# Designing a minibinder for Kelch-like protein 41

The target is the BACK domain of human Kelch-like protein 41.

Target sequence: CLAILRLGLLLDCPRLAISAREFVSDRFVQICKEEDFMQLSPQELISVISNDSLNVEKEEAVFEAVMKWVRTDKENRVKNLSEVFDCIRFRLMTEKYFKDHVE

Starting binder sequence: SFITSALRNAFDAFEVFLETPKRDPARGREYLRAFFNIIRAWQAGDERAMRRRDAEAQRLLAQA

Co-folded model of the target and the binder:
Amino acid sequence: CLAILRLGLLLDCPRLAISAREFVSDRFVQICKEEDFMQLSPQELISVISNDSLNVEKEEAVFEAVMKWVRTDKENRVKNLSEVFDCIRFRLMTEKYFKDHVE
Amino acid sequence: SFITSALRNAFDAFEVFLETPKRDPARGREYLRAFFNIIRAWQAGDERAMRRRDAEAQRLLAQA
């Protein structure tokens, strides 16, 4: 399904891209573990994680997927930190994340 | 740019947290806190706080 999303973006086909983004949003936890996910460009990643249909309960998964994506190619991708971090609603996840990992 | 540098320091602190053995949770906690302190200051647009939190993170990273 990531391949279909990338194809829709490449061909500038909004209907295909919109449908693929909705599909990816529904299965985000599974998809972010795929090799195709780690090969996304910064703009493709932002398109995936900026989707309004991602719910609040998945925000920790989005954060962890973004961090793994950056680590895959750190030297090139640290330049995109502000852009990709802008897509994460840290306020919604920070208290829970600390409670889960600091307590 | 300062923002880019501070966010990179935050990222580096998070990586130290990930590498910290679970038998030393207090150390892991310090680095995770350093990460979120920079992020919170950055999202608030508070440059003074961000510079302070960045300096704290740099001292912690020097210990790693």
């Amino acid at each position: 399904c990531l391949a279909i999303l990338r194809l829709g973006l490449l061909l500038d086909c909004p209907r295909l891209a919109i449908s693929a983004r909705e599909f990816v949003s529904d299965r985000f936890v599974q998809i972010c573990k795929e090799e195709d996910f780690m090969q996304l460009s910064p703009q493709e990643l932002i398109s995936v994680i900026s989707n309004d249909s991602l719910n609040v309960e998945k925000e920790e998964a989005v954060f962890e997927a973004v961090m793994k994506w950056v680590r895959t190619d750190k030297e090139n991708r640290v330049k995109n930190l502000s852009e990709v971090f802008d897509c994460i609603r840290f306020r919604l996840m920070t208290e829970k994340y600390f409670k889960d990992h600091v307590e | 740019s300062f923002i880019t540098s501070a966010l990179r320091n935050a990222f580096d602190a998070f990586e130290v947290f990930l590498e910290t053995p679970k038998r030393d949770p207090a150390r892991g906690r310090e680095y995770l806190r350093a990460f979120f302190n920079i992020i919170r200051a950055w999202q608030a647009g508070d440059e003074r706080a961000m510079r302070r939190r960045d300096a704290e993170a740099q001292r912690l990273l020097a210990q790693a």

All structures and binding outcomes here are computed rather than measured.

## F to W at position 14

Q: Does F to W at binder position 14 weaken the predicted interaction?

A: No, it tightens, and this mutant becomes the reference, the design to beat. On the binder's first helix, F14 rests against target F63, M67 and Y97. Tryptophan keeps the first two contacts, reaches target R71 and hydrogen-bonds to Y97. Its larger ring and polar NH may help, as may a new salt bridge from binder E19 to target R71.

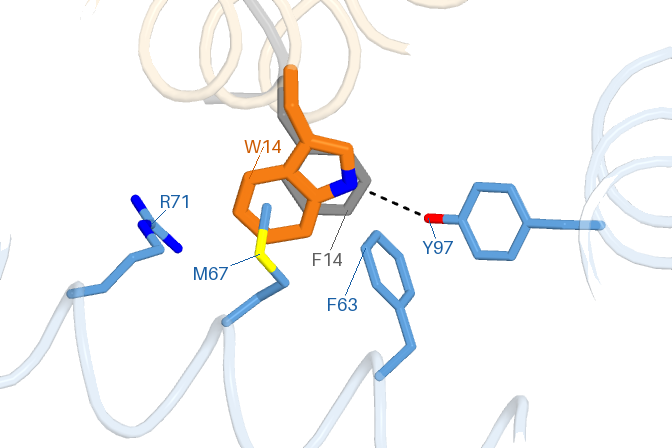
F to W at position 14, with the old side chain gray, the new one orange, and target F63, M67, R71 and Y97 blue. Dashes in these pictures mark polar contacts in a single prediction; the description keeps to bonds found in a majority of the models.

## T to Y at position 4

Q: True or false: T to Y at position 4 is predicted to outperform the reference.

A: False, the two roughly tie, so T4 stays. Near the start of the first helix, threonine only grazes target V78. Tyrosine lies against target K79 and hydrogen-bonds to its backbone, but these peripheral contacts appear to add little.

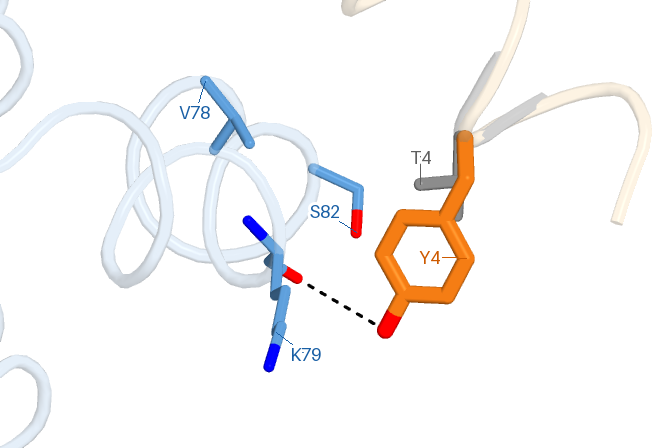
T to Y at position 4, with target V78, K79 and S82.

## E to K at position 15

Q: Is the mutant with E to K at position 15 predicted to bind less or more avidly than the reference?

A: Far less avidly. Binder E15, on the first helix, forms salt bridges with target R71 and K74. With lysine, the binder cannot be placed reliably, probably because a positive charge now faces two others.

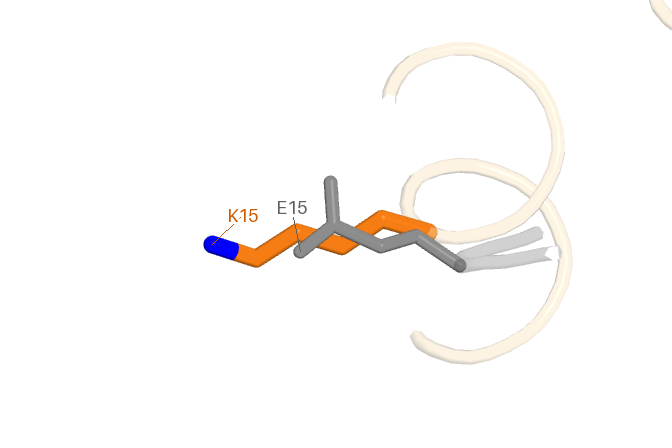
E to K at position 15, with the old binder overlaid on the new pose.

## F to I at position 36

Q: Does F to I at position 36 weaken the modelled interaction?

A: No, it is essentially unaffected, and F36 stays. This second-helix ring touches target T94, Y97 and F98, whereas isoleucine reaches only F98. A smaller hydrophobic side chain may suffice, or gains elsewhere may compensate, including a hydrogen bond from binder K22 to the backbone of target E103.

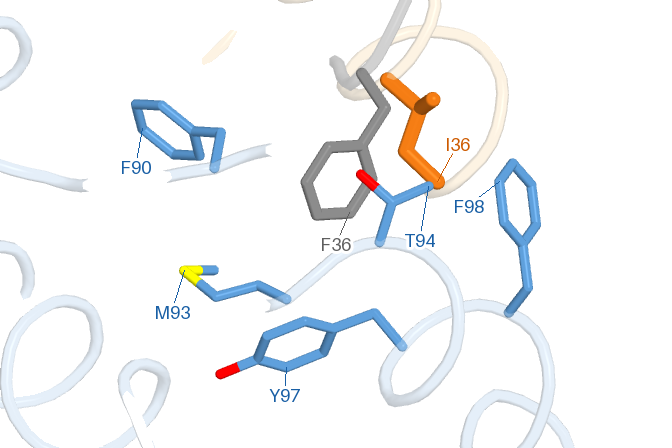
F to I at position 36, with target F90, M93, T94, Y97 and F98.

## W to Y at position 42

Q: True or false: W to Y at position 42 would beat the reference in predicted binding.

A: False, it would underperform. On the second helix, W42 covers target S82, F85 and D86. Tyrosine hydrogen-bonds to D86 and the S82 backbone but loses F85, while binder W14 loses its hydrogen bond to target Y97. The new bonds apparently do not repay those losses.

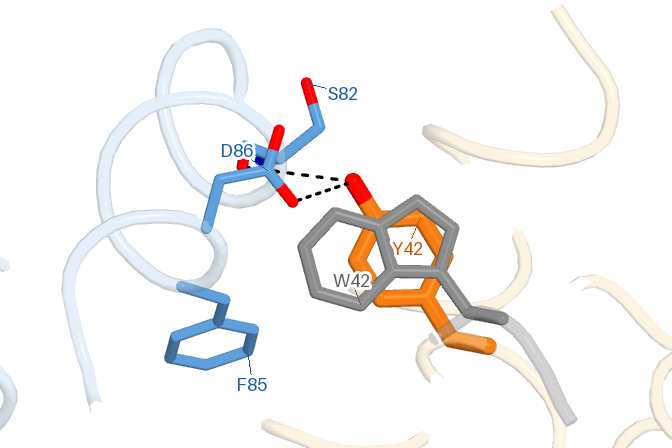
W to Y at position 42, with target S82, F85 and D86.

## E to R at position 15

Q: With E to R at position 15, is the binder expected to hold the target less or more avidly?

A: Far less avidly. No dependable bound arrangement emerges. Like lysine, arginine reverses the charge that paired with target R71 and K74, reinforcing the inference that this spot needs an acidic partner.

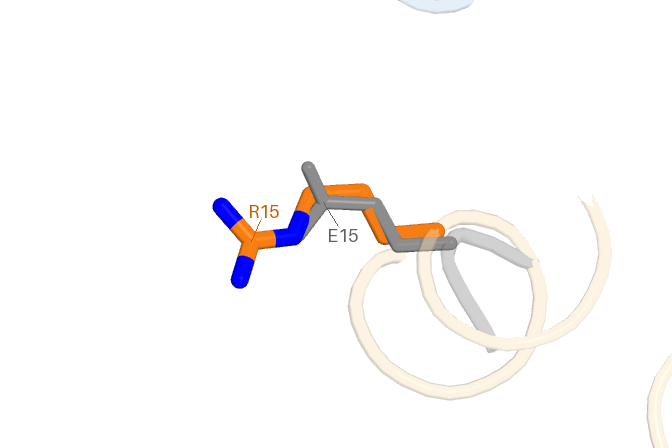
E to R at position 15, with the old binder overlaid on the new pose.

## W to Y at position 14

Q: Does W to Y at position 14 loosen the predicted interaction?

A: No, it hardly changes, and the reference keeps W14. Tyrosine gives up target R71 but still touches F63 and M67 and hydrogen-bonds to Y97. Another aromatic ring with a polar group seems able to do much the same job.

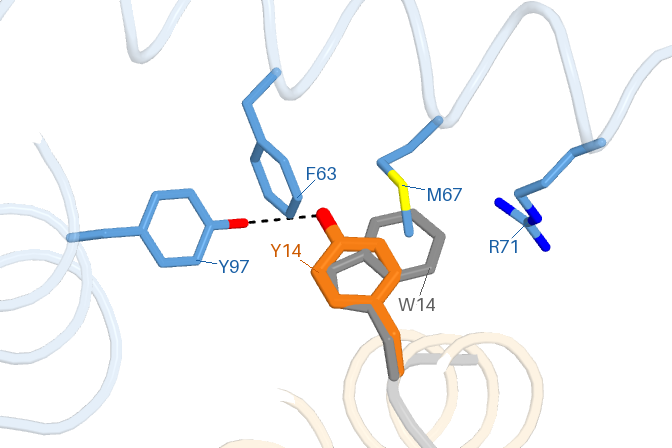
W to Y at position 14, with target F63, M67, R71 and Y97.

## L to E at position 18

Q: True or false: L to E at position 18 improves on the reference's computed binding.

A: False, they finish about level, so L18 stays. This first-helix leucine only brushes target R71, while glutamate forms a salt bridge with it. However, binder W14 and E15 lose their packing against that arginine, which may cancel the benefit.

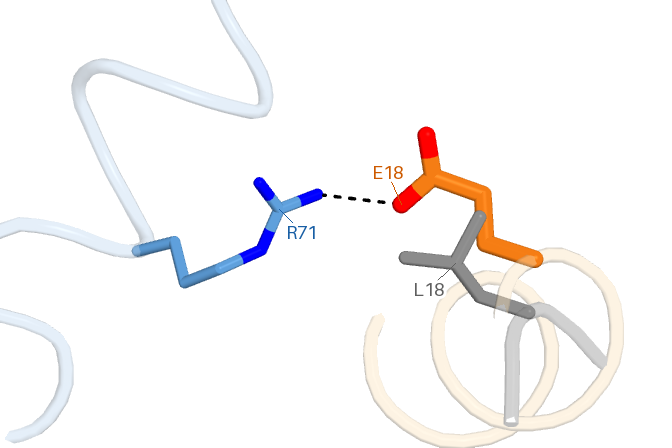
L to E at position 18, with target R71.

## F to Y at position 36

Q: Does F to Y at position 36 make predicted binding less or more avid?

A: Less avid. Tyrosine keeps target T94 and F98 but loses Y97, and binder E19 loses its salt bridge to target R71. Isoleucine gave up Y97 without penalty, so a likelier cause is the added hydroxyl sitting poorly in a largely hydrophobic patch.

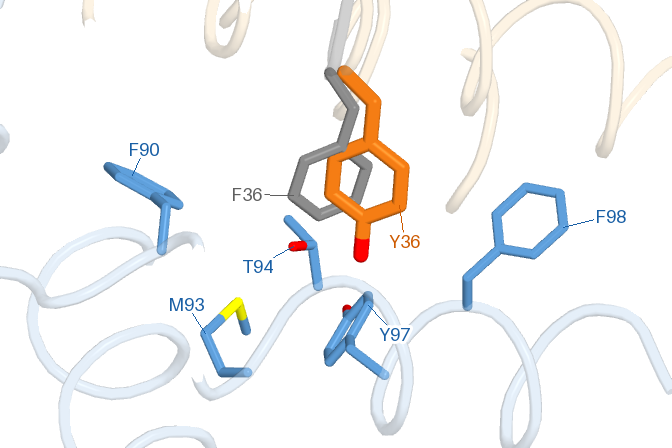
F to Y at position 36, with target F90, M93, T94, Y97 and F98.

## W to F at position 14, L to R at 18, I to V at 38 and R to N at 40

Q: Do these four substitutions together weaken the predicted interaction?

A: No, it tightens slightly, and all four enter the reference. Binder F14 again meets target F63, M67 and Y97, while binder R18 lies against target R71 despite their like charges. On the second helix, position 38 has no stable target contact before or after, and N40 hydrogen-bonds to target T94, which arginine only skimmed. Binder Q43 also gains a hydrogen bond to the backbone of target F85, while binder E15 loses its bridge to target K74. No single substitution can take the credit.

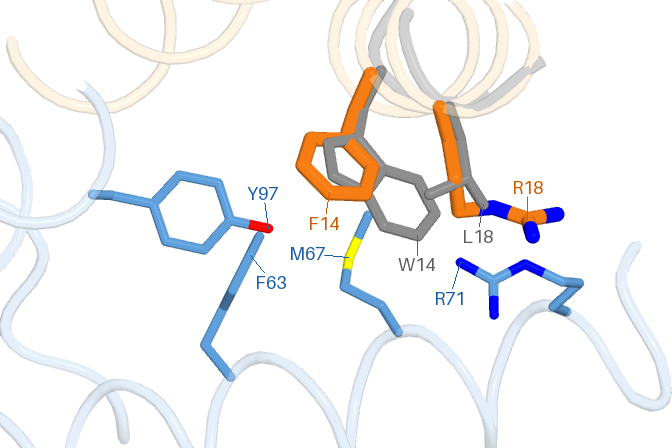
W to F at position 14 and L to R at 18, with target F63, M67, R71 and Y97.

## W to Y at position 42, in the new reference

Q: True or false: W to Y at position 42 is expected to outperform this reference.

A: False, the two about tie, and W42 stays. Tyrosine again loses target F85 and hydrogen-bonds to D86. The same substitution was harmful earlier, so its cost seems to depend on the rest of the binder.

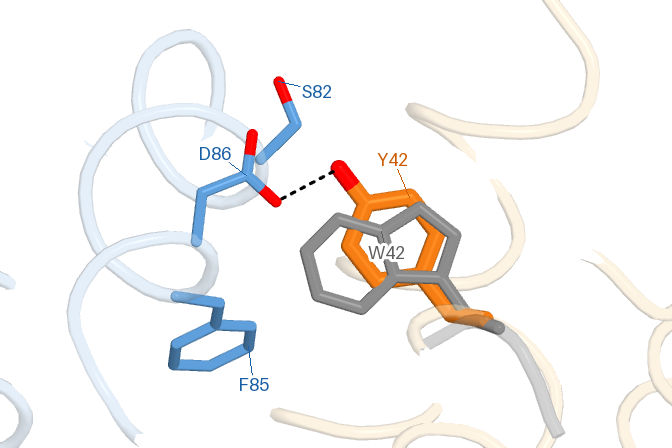
W to Y at position 42, with target S82, F85 and D86.

## Q to M at position 43

Q: Is the mutant with Q to M at position 43 modelled to bind less or more avidly?

A: Far less avidly. On the second helix, Q43 leans on target F90 and hydrogen-bonds to the backbone of F85, I88 and F90. Methionine is similar in size but lacks the amide that makes those bonds, which may explain why the mutant's placement is uncertain.

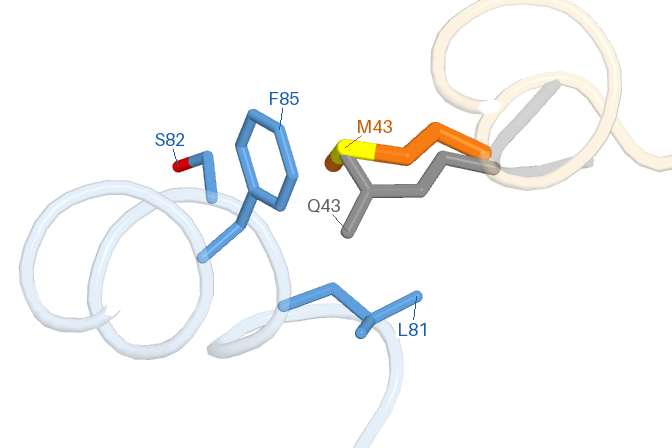
Q to M at position 43, with the old binder overlaid on the new pose beside target L81, S82 and F85.

## R to E at position 18

Q: Does R to E at position 18 weaken the computed interaction?

A: No, it is essentially unchanged, so R18 remains. Glutamate replaces a like-charge encounter with a salt bridge to target R71, and binder E15 regains its bridge to target K74. Both look favorable, and although binder F36 loses target F98, the contacts do not clearly explain the tie.

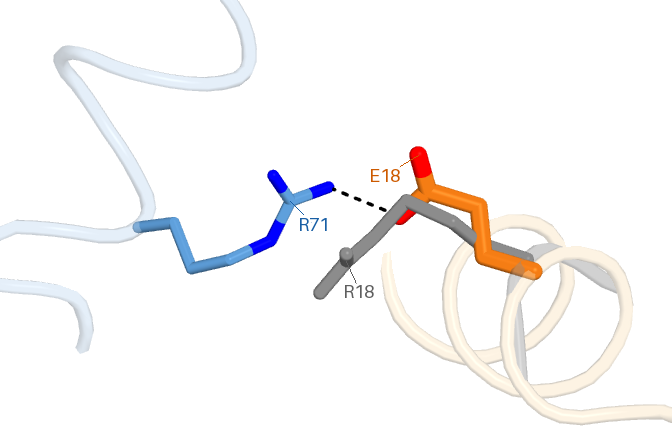
R to E at position 18, with target R71.

## F to M at position 14, E to Y at 15, R to W at 18 and L to I at 32

Q: True or false: this combined mutant is predicted to outperform the reference.

A: False, it falls far short, with no trustworthy bound structure. In the reference, binder F14 meets target F63, M67 and Y97, binder E15 and R18 meet target R71, and binder L32 meets target Y97 and F98. Losing the acid at position 15 is a plausible cause, but the four effects cannot be separated.

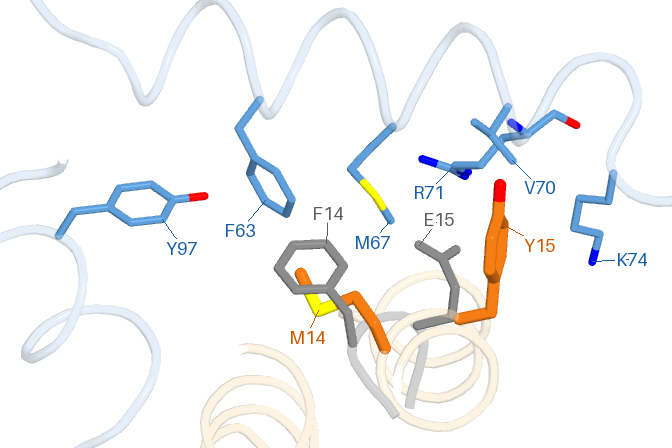
E to Y at position 15 and F to M at 14, with target F63, M67, V70, R71, K74 and Y97.

## D to E at position 12

Q: Does D to E at position 12 leave predicted binding less or more avid?

A: About equally avid, and D12 stays. This first-helix aspartate forms a salt bridge with target K74, which the longer glutamate scarcely touches. The bridge may be dispensable, or a new contact between binder F11 and target V78 may offset its loss.

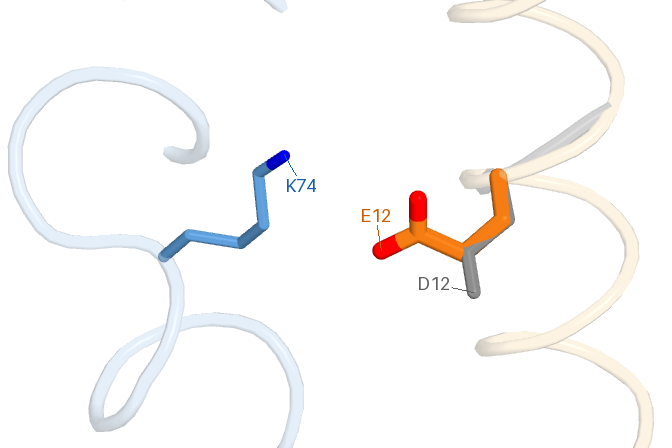
D to E at position 12, with target K74.

## R to F at position 29

Q: Does R to F at position 29 weaken the modelled interaction?

A: Yes, greatly, leaving the binder without a convincing position on the target. On the second helix, R29 rests against target V102. That contact alone does not explain so large a loss, though a rigid ring may fit poorly where a flexible, charged chain sat.

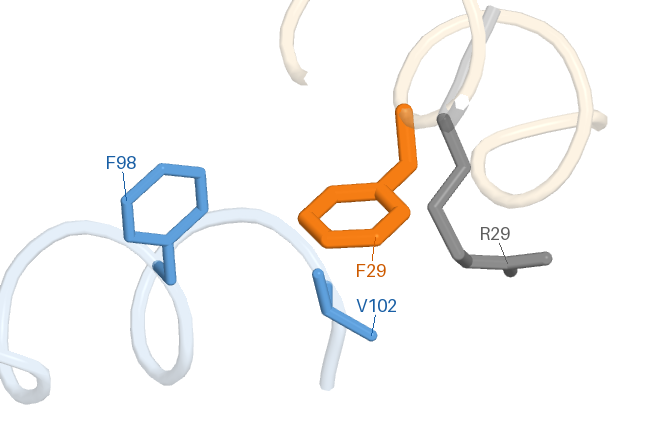
R to F at position 29, with target F98 and V102.

## F to Y at position 14

Q: True or false: F to Y at position 14 would surpass the reference in predicted binding.

A: False, they would roughly tie, so F14 stays. Tyrosine preserves the contacts with target F63, M67 and Y97 and adds a hydrogen bond to Y97. This suggests that aromatic packing matters more here than the extra bond.

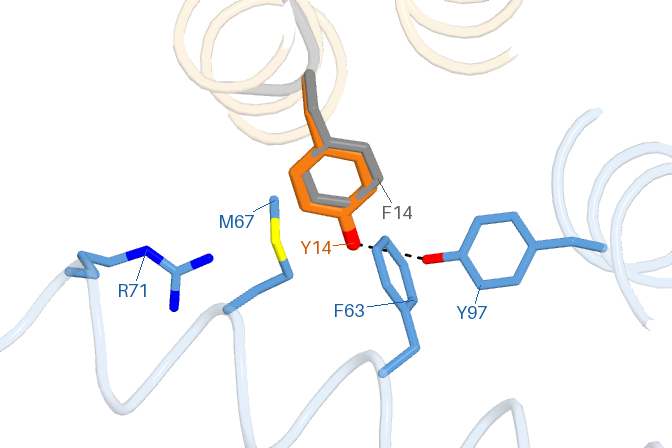
F to Y at position 14, with target F63, M67, R71 and Y97.

## Q to V at position 43

Q: With Q to V at position 43, is the design expected to bind less or more avidly?

A: Far less avidly, and its bound arrangement is unreliable. Short, branched valine cannot reproduce glutamine's hydrogen bonds to the target backbone. Since methionine fares similarly, the missing amide is the likely common cause.

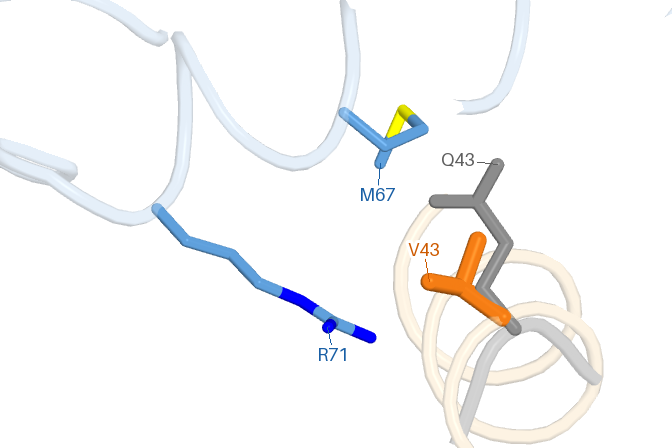
Q to V at position 43, with the old binder overlaid on the new pose beside target M67 and R71.

## P to K at position 25

Q: Does P to K at position 25 weaken the predicted interaction?

A: No, it tightens slightly, and this mutant becomes the reference. Early in the second helix, proline makes no lasting target contact, whereas lysine just reaches target V102 and E103. Weak attraction to that glutamate or a freer backbone might help, but such faint contacts leave the cause open.

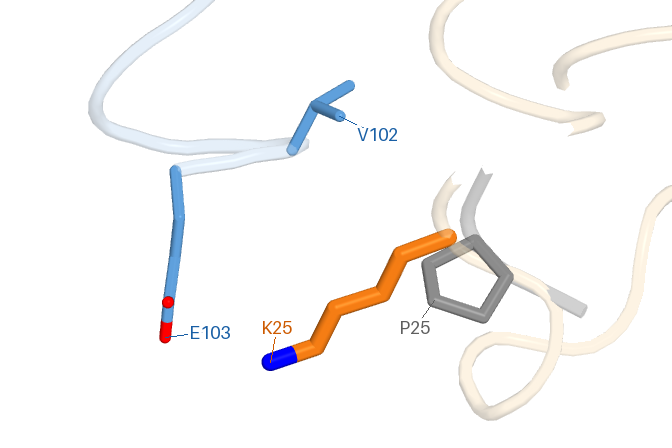
P to K at position 25, with target V102 and E103.

## What the predictions favor

The best design overall carries L to R at position 18, P to K at 25, I to V at 38 and R to N at 40, with position 14 back at its original F. It is predicted to bind far better than the starting design, through a confidently modelled interface.

Final binder sequence: SFITSALRNAFDAFEVFRETPKRDKARGREYLRAFFNVINAWQAGDERAMRRRDAEAQRLLAQA

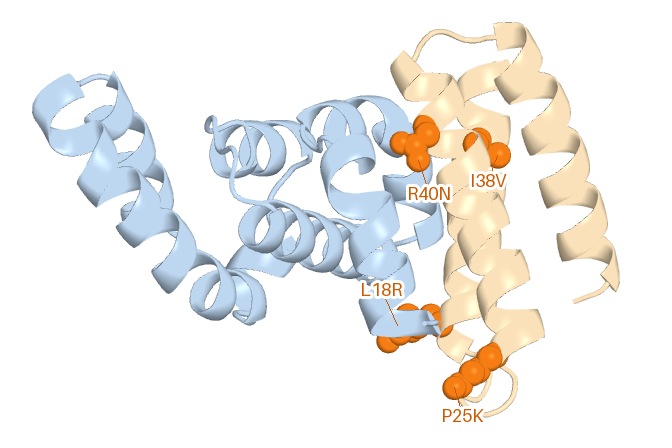
The final complex, with the target pale blue, the binder pale orange and side chains that differ from the start as orange spheres.

The predictions favor a hydrophobic face spanning two binder helices. On the first, L7 and F11 cover target residues including M67, V70 and L81, while position 14 accepts F, W or Y against target F63, M67 and Y97. On the second, L32, F35, F36, I39 and W42 cover the target's aromatic F85, F90, Y97 and F98. Binder position 36 prefers F or I to Y, and W is the safer choice at 42. The roles of positions 7, 11, 35 and 39 rest on modelled contacts alone.

Around that face, the predictions favor glutamate at binder position 15 opposite target R71, glutamine at 43 to bond with the target backbone, and arginine at 29, with a small benefit from lysine at 25. They argue against a positive charge at 15, hydrophobic replacements at 43 and phenylalanine at 29. An extra hydrogen bond from tyrosine at 4 or 14, or a salt bridge from glutamate at 18, brings no clear predicted gain.